Engineer: The target is a DUF2218 domain-containing protein from Gammaproteobacteria: MKTQTSLNTVEARRIAKRLLNHWKHKFEVSESDTEFRIMMPTATVVLTPSEQQLTARIESELEDHTRLEGVVIDHLNRMAQQEFNVTWSQV

The starting design is a 71-residue minibinder: SEEEEGELSGAEAEERRRLRAAFQRALEDPELWAAFKRALSDPEAFRALVRRFGSYRMVAKVRDFLRALEN

Backbone model:
């Protein structure tokens, strides 16, 4: 299953980089000019920054990965020092 | 055409399948999620999980995964 959300921010790349750096000590990560990836045992988190949005996608083999969605947003809030209101949509 | 590393045994392959299933259950099942979270700080809760699942190594790996997600 794949779900996605977007955060309105002009600091998308900075926030994504902070989360990647936090998680690189715990999970395998990769980075390109267009996206940051964090590989977990059952899922991959993909962060795509743009000028006015940070898009977060979770790709997993779970039937319900709502708990991972919560984990990702909690961490993004901490990295951004801001609480985002988000809705995850299936993609 | 095999690699420089030796082949996994049938027991090792089964262990990896069980570990993946345990990760999935812990993420999807609220009671298991809570039990593993408690085991992060409570040795008795950890021992109870080991008794339940029959594998110290598997329980420790799932616990460590959840610790990584919580921090």
């Amino acid at each position: 299953m794949k779900t996605q959300t977007s955060l309105n921010t002009v600091e998308a790349r900075r926030i994504a980089k902070r989360l990647l750096n936090h998680w690189k000590h715990k999970f395998e990560v990769s980075e390109s000019d267009t996206e940051f990836r964090i590989m977990m045992p059952t899922a991959t988190v993909v962060l795509t920054p743009s000028e006015q949005q940070l898009t977060a996608r979770i790709e997993s083999e779970l039937e319900d990965h709502t708990r991972l969605e919560g984990v990702v947003i909690d961490h993004l809030n901490r990295m951004a020092q801001q609480e985002f209101n988000v809705t995850w949509s299936q993609v | 055409s095999e690699e420089e590393e030796g082949e996994l045994s049938g027991a090792e392959a089964e262990e990896r399948r069980r570990l993946r299933a345990a990760f999935q259950r812990a993420l999807e099942d609220p009671e298991l999620w809570a039990a593993f979270k408690r085991a992060l700080s409570d040795p008795e809760a950890f021992r109870a999980l080991v008794r339940r699942f029959g594998s110290y190594r598997m329980v420790a790996k799932v616990r460590d995964f959840l610790r990584a997600l919580e921090n």

Where do they meet?

Analyst: Binder helices 1, 2 and 4 cover a hydrophobic patch made of target F27, M40, P41, L62, L68 and V71. The site also includes polar target residues such as H22, E63, R67 and R78. All structures here are predicted, and every verdict on binding is computed from their interfaces, not measured.

Engineer: With the starting design as the parent, what does E70R do?

Analyst: Binder E70, on helix 4, only grazes target R78. The variant is expected to bind about as well as the parent. Arginine grazes the same residue, so charge seems to matter little at this edge.

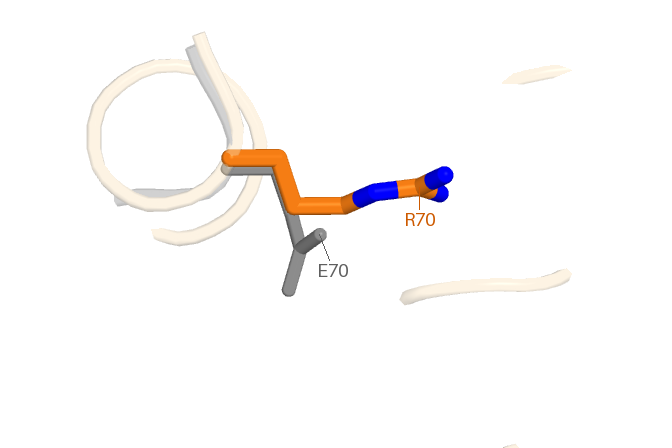
E70R, with the old side chain gray and the new one orange; target residues, blue in close-ups, are too distant to appear here. Each close-up shows one of several predicted models, with close polar atoms joined by dashes; the text goes by what most predictions agree on, which may be fewer bonds.

Engineer: And L27P+E70K?

Analyst: Binder L27, on helix 1, rests against target L62 and L68, and its backbone hydrogen-bonds to target R67, while binder E70 is peripheral. This pair is expected to be a far weaker binder. No reliable bound arrangement emerges. Proline may distort the helix, though the two swaps aren't separated.

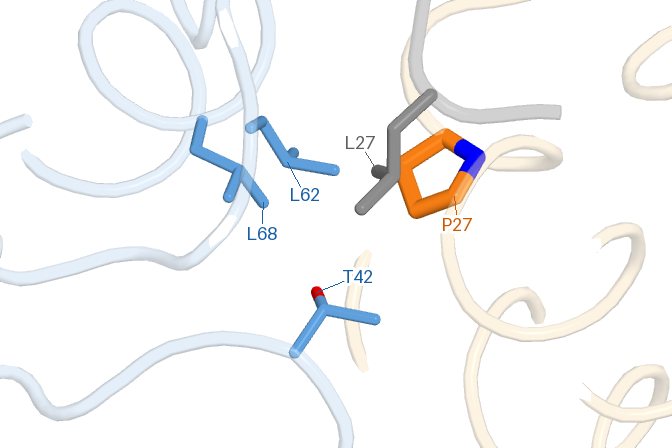
L27P, with target T42, L62 and L68.

Engineer: What about L27F alone?

Analyst: It replaces the same leucine against target L62 and L68, and a weaker binder is expected. The complex is too uncertain to give contacts, but a rigid ring may fit poorly there.

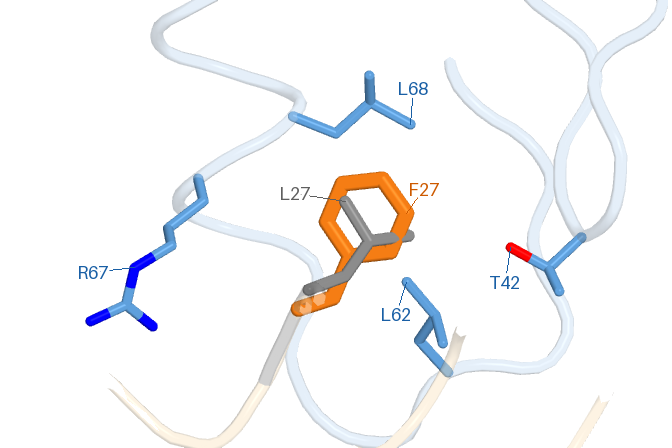
L27F, with target T42, L62, R67 and L68.

Engineer: How does F23Y+Q24A fare?

Analyst: On helix 1, binder F23 touches target P41 and binder Q24 touches target L62. The variant is expected to be a far stronger binder and becomes the parent. Tyrosine keeps the proline contact, while alanine just brushes target T42 and L62. Removing a polar amide from beside a leucine may help, but this variant alone can't assign credit.

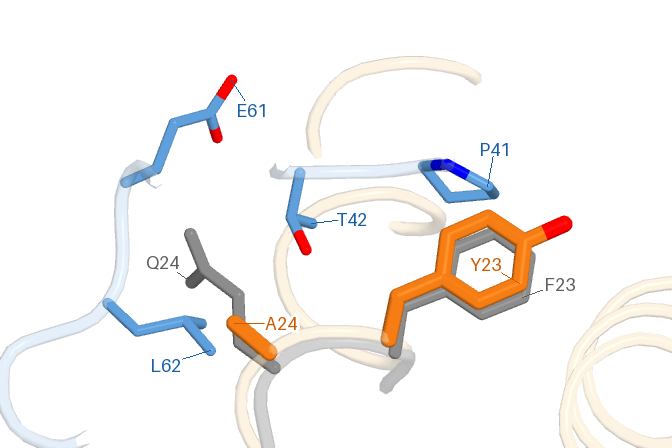
F23Y+Q24A, with target P41, T42, E61 and L62.

Engineer: What happens with E7G?

Analyst: Binder E7, early in helix 1, has no lasting target contact. Predicted binding is essentially unchanged, so the parent stays. Glycine makes no steady contact either.

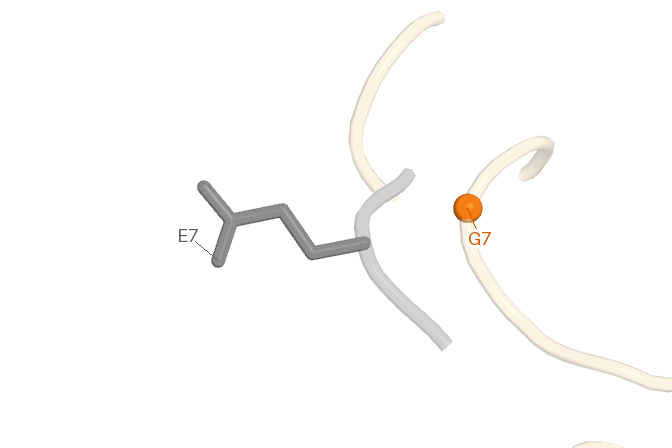
E7G, with no target residue near enough to draw.

Engineer: And E28S?

Analyst: Binder E28, on helix 1, lies against target L62 and hydrogen-bonds to the backbone of target E63. The variant is expected to match the parent, which keeps its glutamate. Serine only skims target D64, suggesting those contacts are dispensable.

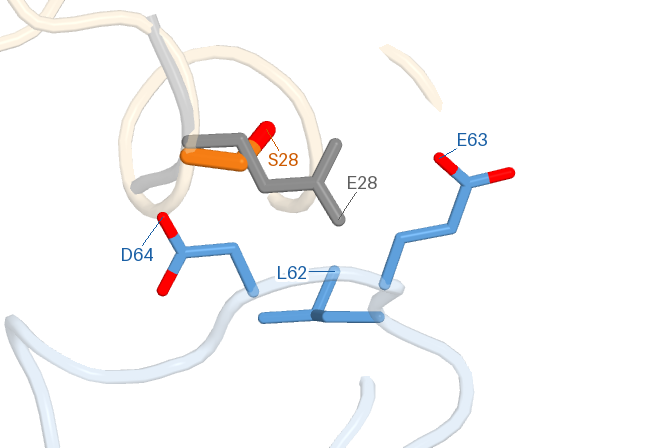
E28S, with target L62, E63 and D64.

Engineer: What does A22L do?

Analyst: Binder A22, also on helix 1, makes no steady contact with the target. This swap is expected to give a stronger binder and joins the parent. Leucine has no steady contact either, so the interface doesn't explain the gain. It might improve the binder's internal packing.

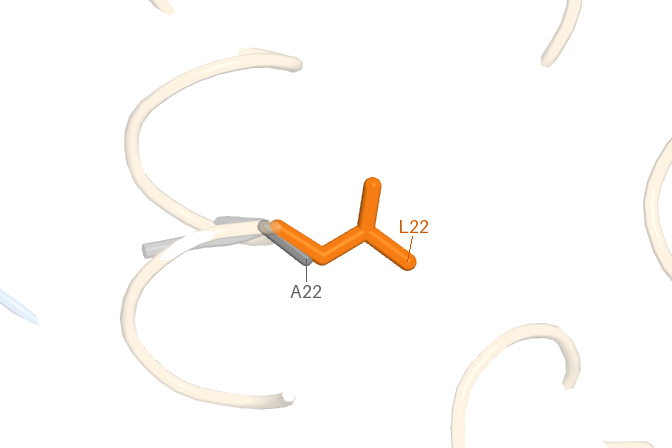
A22L, with no target residue near enough to draw.

Engineer: How about L27D?

Analyst: Binder L27 sits against target L62 and L68, its backbone bonded to target R67. Expect a far weaker binder. Aspartate keeps that bond and adds a salt bridge to the same arginine, but of the two target leucines it retains only L62. The ion pair probably can't repay the cost of putting a charge in a hydrophobic patch.

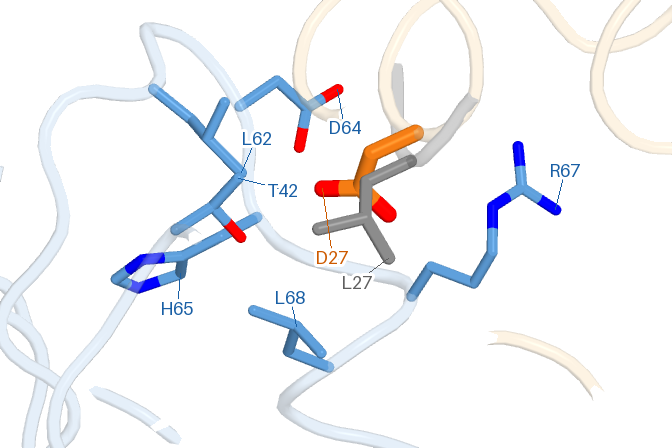
L27D, with target T42, L62, D64, H65, R67 and L68.

Engineer: What about E28S now that the parent carries A22L?

Analyst: Binder E28 still meets target L62 and the target E63 backbone. Again, predicted binding holds level, and the swap is left out. Serine grazes target D64, and the backbone of binder A68 gains a hydrogen bond to target W23, with no evident net benefit.

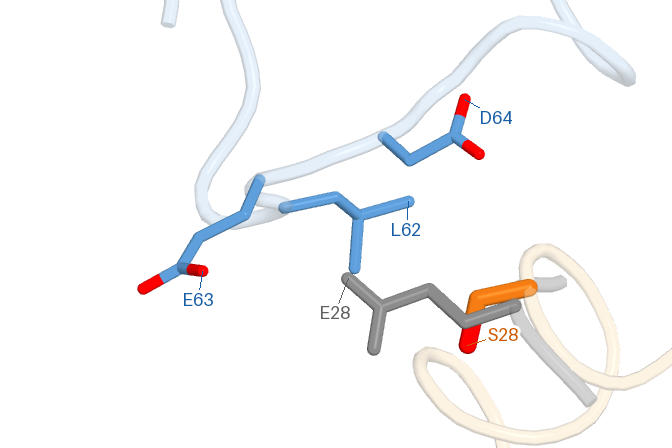
E28S in the A22L background, with target L62, E63 and D64.

Engineer: And F65M?

Analyst: Binder F65, on helix 4, spans target F27, M40 and P41. The variant is expected to be a weaker binder. Methionine reaches only target P41, and binder A68 loses target F27 too. New contacts elsewhere with target T42 and H75 apparently don't replace the ring's broad coverage.

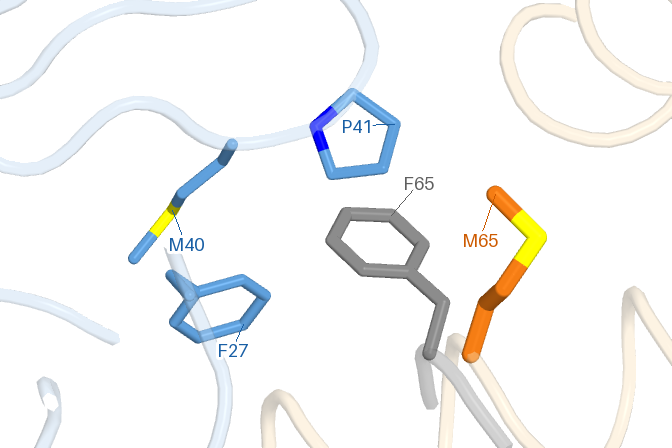
F65M, with target F27, M40 and P41.

Engineer: What comes of L27W?

Analyst: It replaces the binder leucine that meets target L62 and L68. A weaker binder is expected here. Tryptophan keeps those contacts and the backbone bond, and adds packing against target R67 and V71, while binder L69 shifts from target L68 to target F27. As with phenylalanine, shape seems to matter more than added surface.

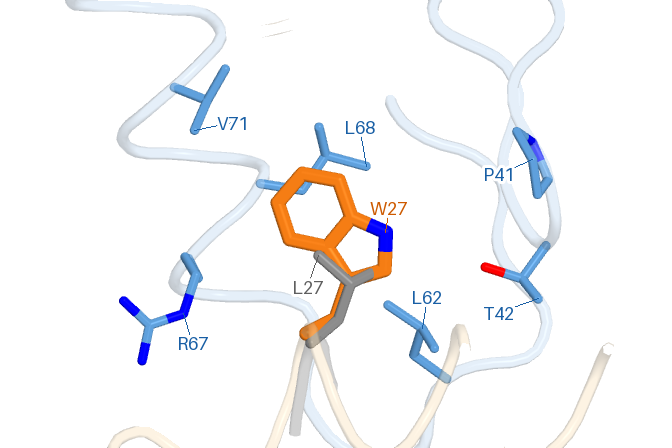
L27W, with target P41, T42, L62, R67, L68 and V71.

Engineer: How does Y23V compare?

Analyst: Binder Y23 leans on target P41. With valine, the design is expected to be a weaker binder, although it touches both target P41 and T42. Binder F65 loses target M40. An aromatic face may suit the proline better, and valine is also less comfortable in helices.

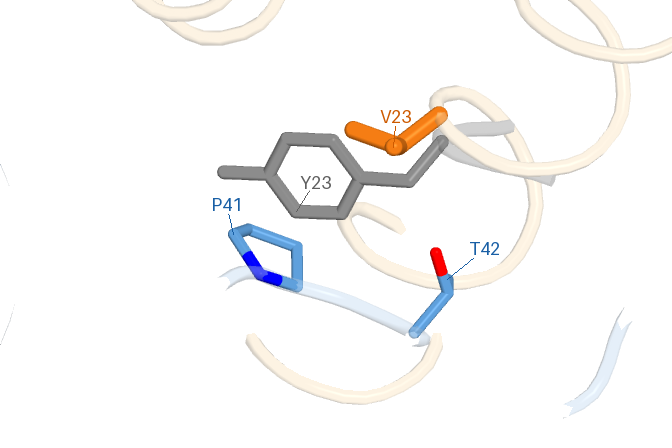
Y23V, with target P41 and T42.

Engineer: And W33Y+L69Q?

Analyst: Binder W33, on helix 2, lies along target R67, and binder L69, on helix 4, contacts target M40, L68 and V71. Together the swaps are expected to make a far weaker binder. Both new residues keep those partners, but binder L27 loses target L68 and binder F65 loses target M40. Burying glutamine's polar amide is a plausible cause, though it isn't isolated here.

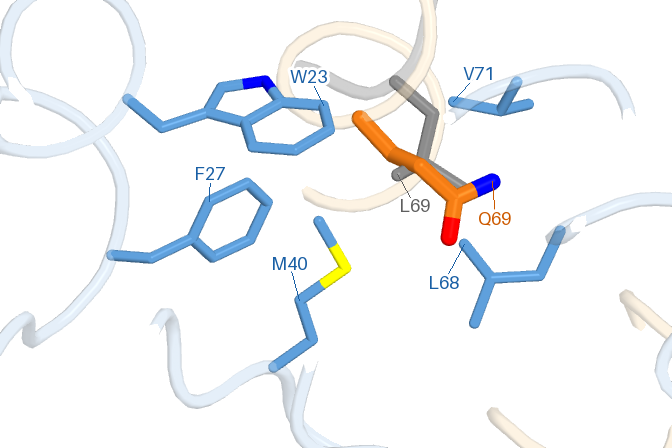
L69Q, with target W23, F27, M40, L68 and V71.

Engineer: What about L66V?

Analyst: Binder L66, on helix 4, has no consistent target contact. The variant is expected to be a stronger binder and takes over as the parent. Valine also lacks steady contact, but binder L27 now packs against target R67, the binder A68 backbone bonds to target W23, and binder L69 trades target L68 for target F27. The smaller side chain may let the helices settle differently.

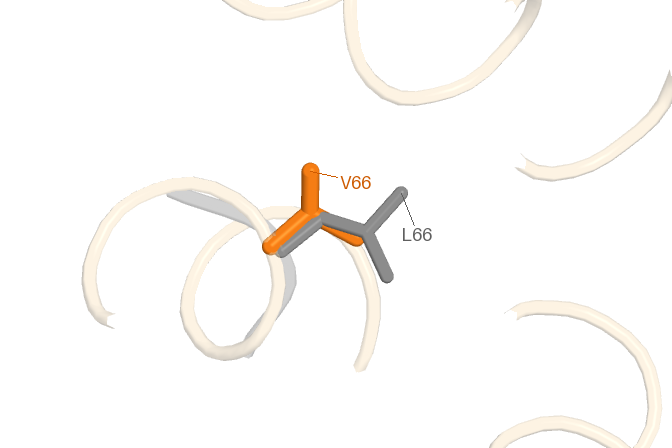
L66V, with no target residue near enough to draw.

Engineer: What does the reversal Y23F do?

Analyst: Binder Y23 still rests on target P41. No real change in binding is predicted, so tyrosine stays. Phenylalanine makes the same contact, suggesting the hydroxyl is unnecessary and Q24A supplied the earlier gain, although the background has since changed.

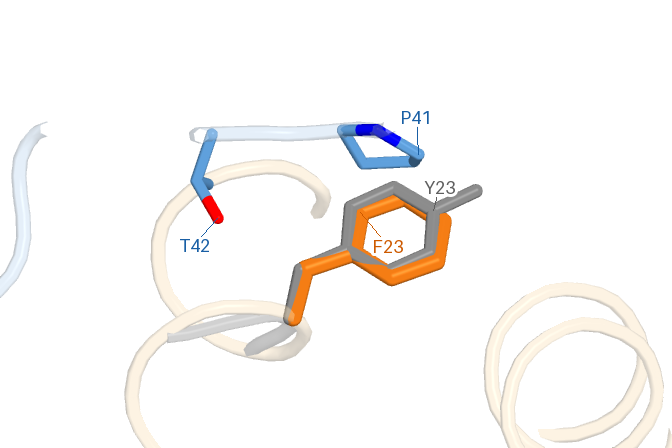
Y23F, with target P41 and T42.

Engineer: And W33Y by itself?

Analyst: Binder W33 lies against target R67. The variant is expected to be on a par with the parent and isn't carried forward. Tyrosine preserves that contact, though binder L27 stops packing against the arginine and binder L69 moves from target F27 back to target L68. This tolerance points to L69Q as the likely trouble in the earlier pair.

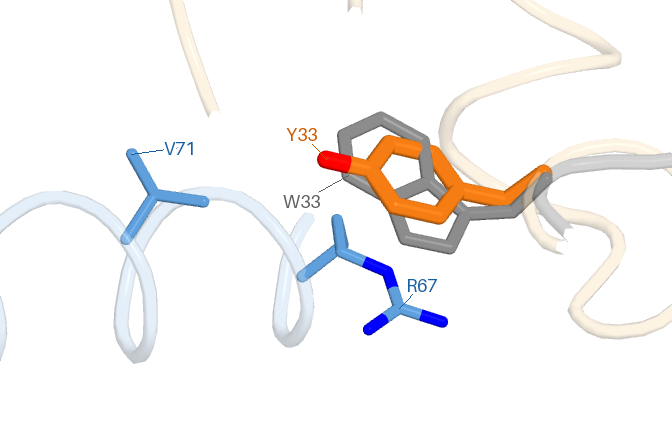
W33Y, with target R67 and V71.

Engineer: Which design ranks highest overall?

Analyst: The one carrying A22L+F23Y+Q24A+L66V, expected to be a far stronger binder than the start: SEEEEGELSGAEAEERRRLRALYARALEDPELWAAFKRALSDPEAFRALVRRFGSYRMVAKVRDFVRALEN

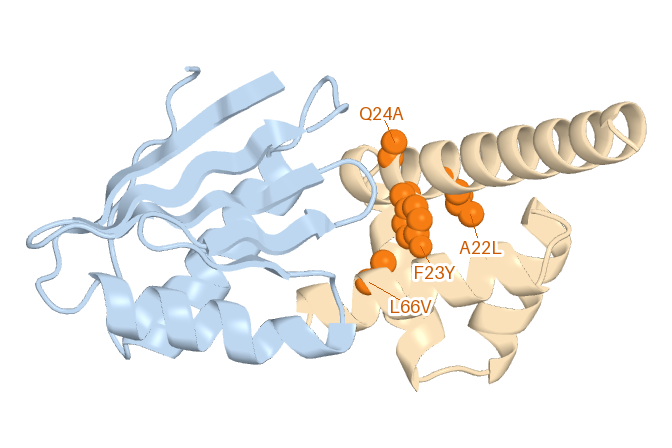
The final complex, with the target pale blue, the binder pale orange and side chains that differ from the start as orange spheres.

Engineer: So what does this target want from a binder?

Analyst: The predictions favor well-fitted hydrophobic side chains. On the binder, that means leucine at 27 against target L62 and L68, an aromatic ring at 23 on target P41, and phenylalanine at 65 across target F27, M40 and P41. Alanine at binder 24 and leucine at 69 are probably preferred, while either tryptophan or tyrosine at 33 serves against target R67. Away from direct contact, binder L22 and V66 are favored, and binder positions 7, 28 and 70 tolerate the single swaps tried.

The predictions disfavor aspartate, aromatic rings and probably proline at binder 27, losing the ring at 23 or 65, and probably a polar side chain at 69.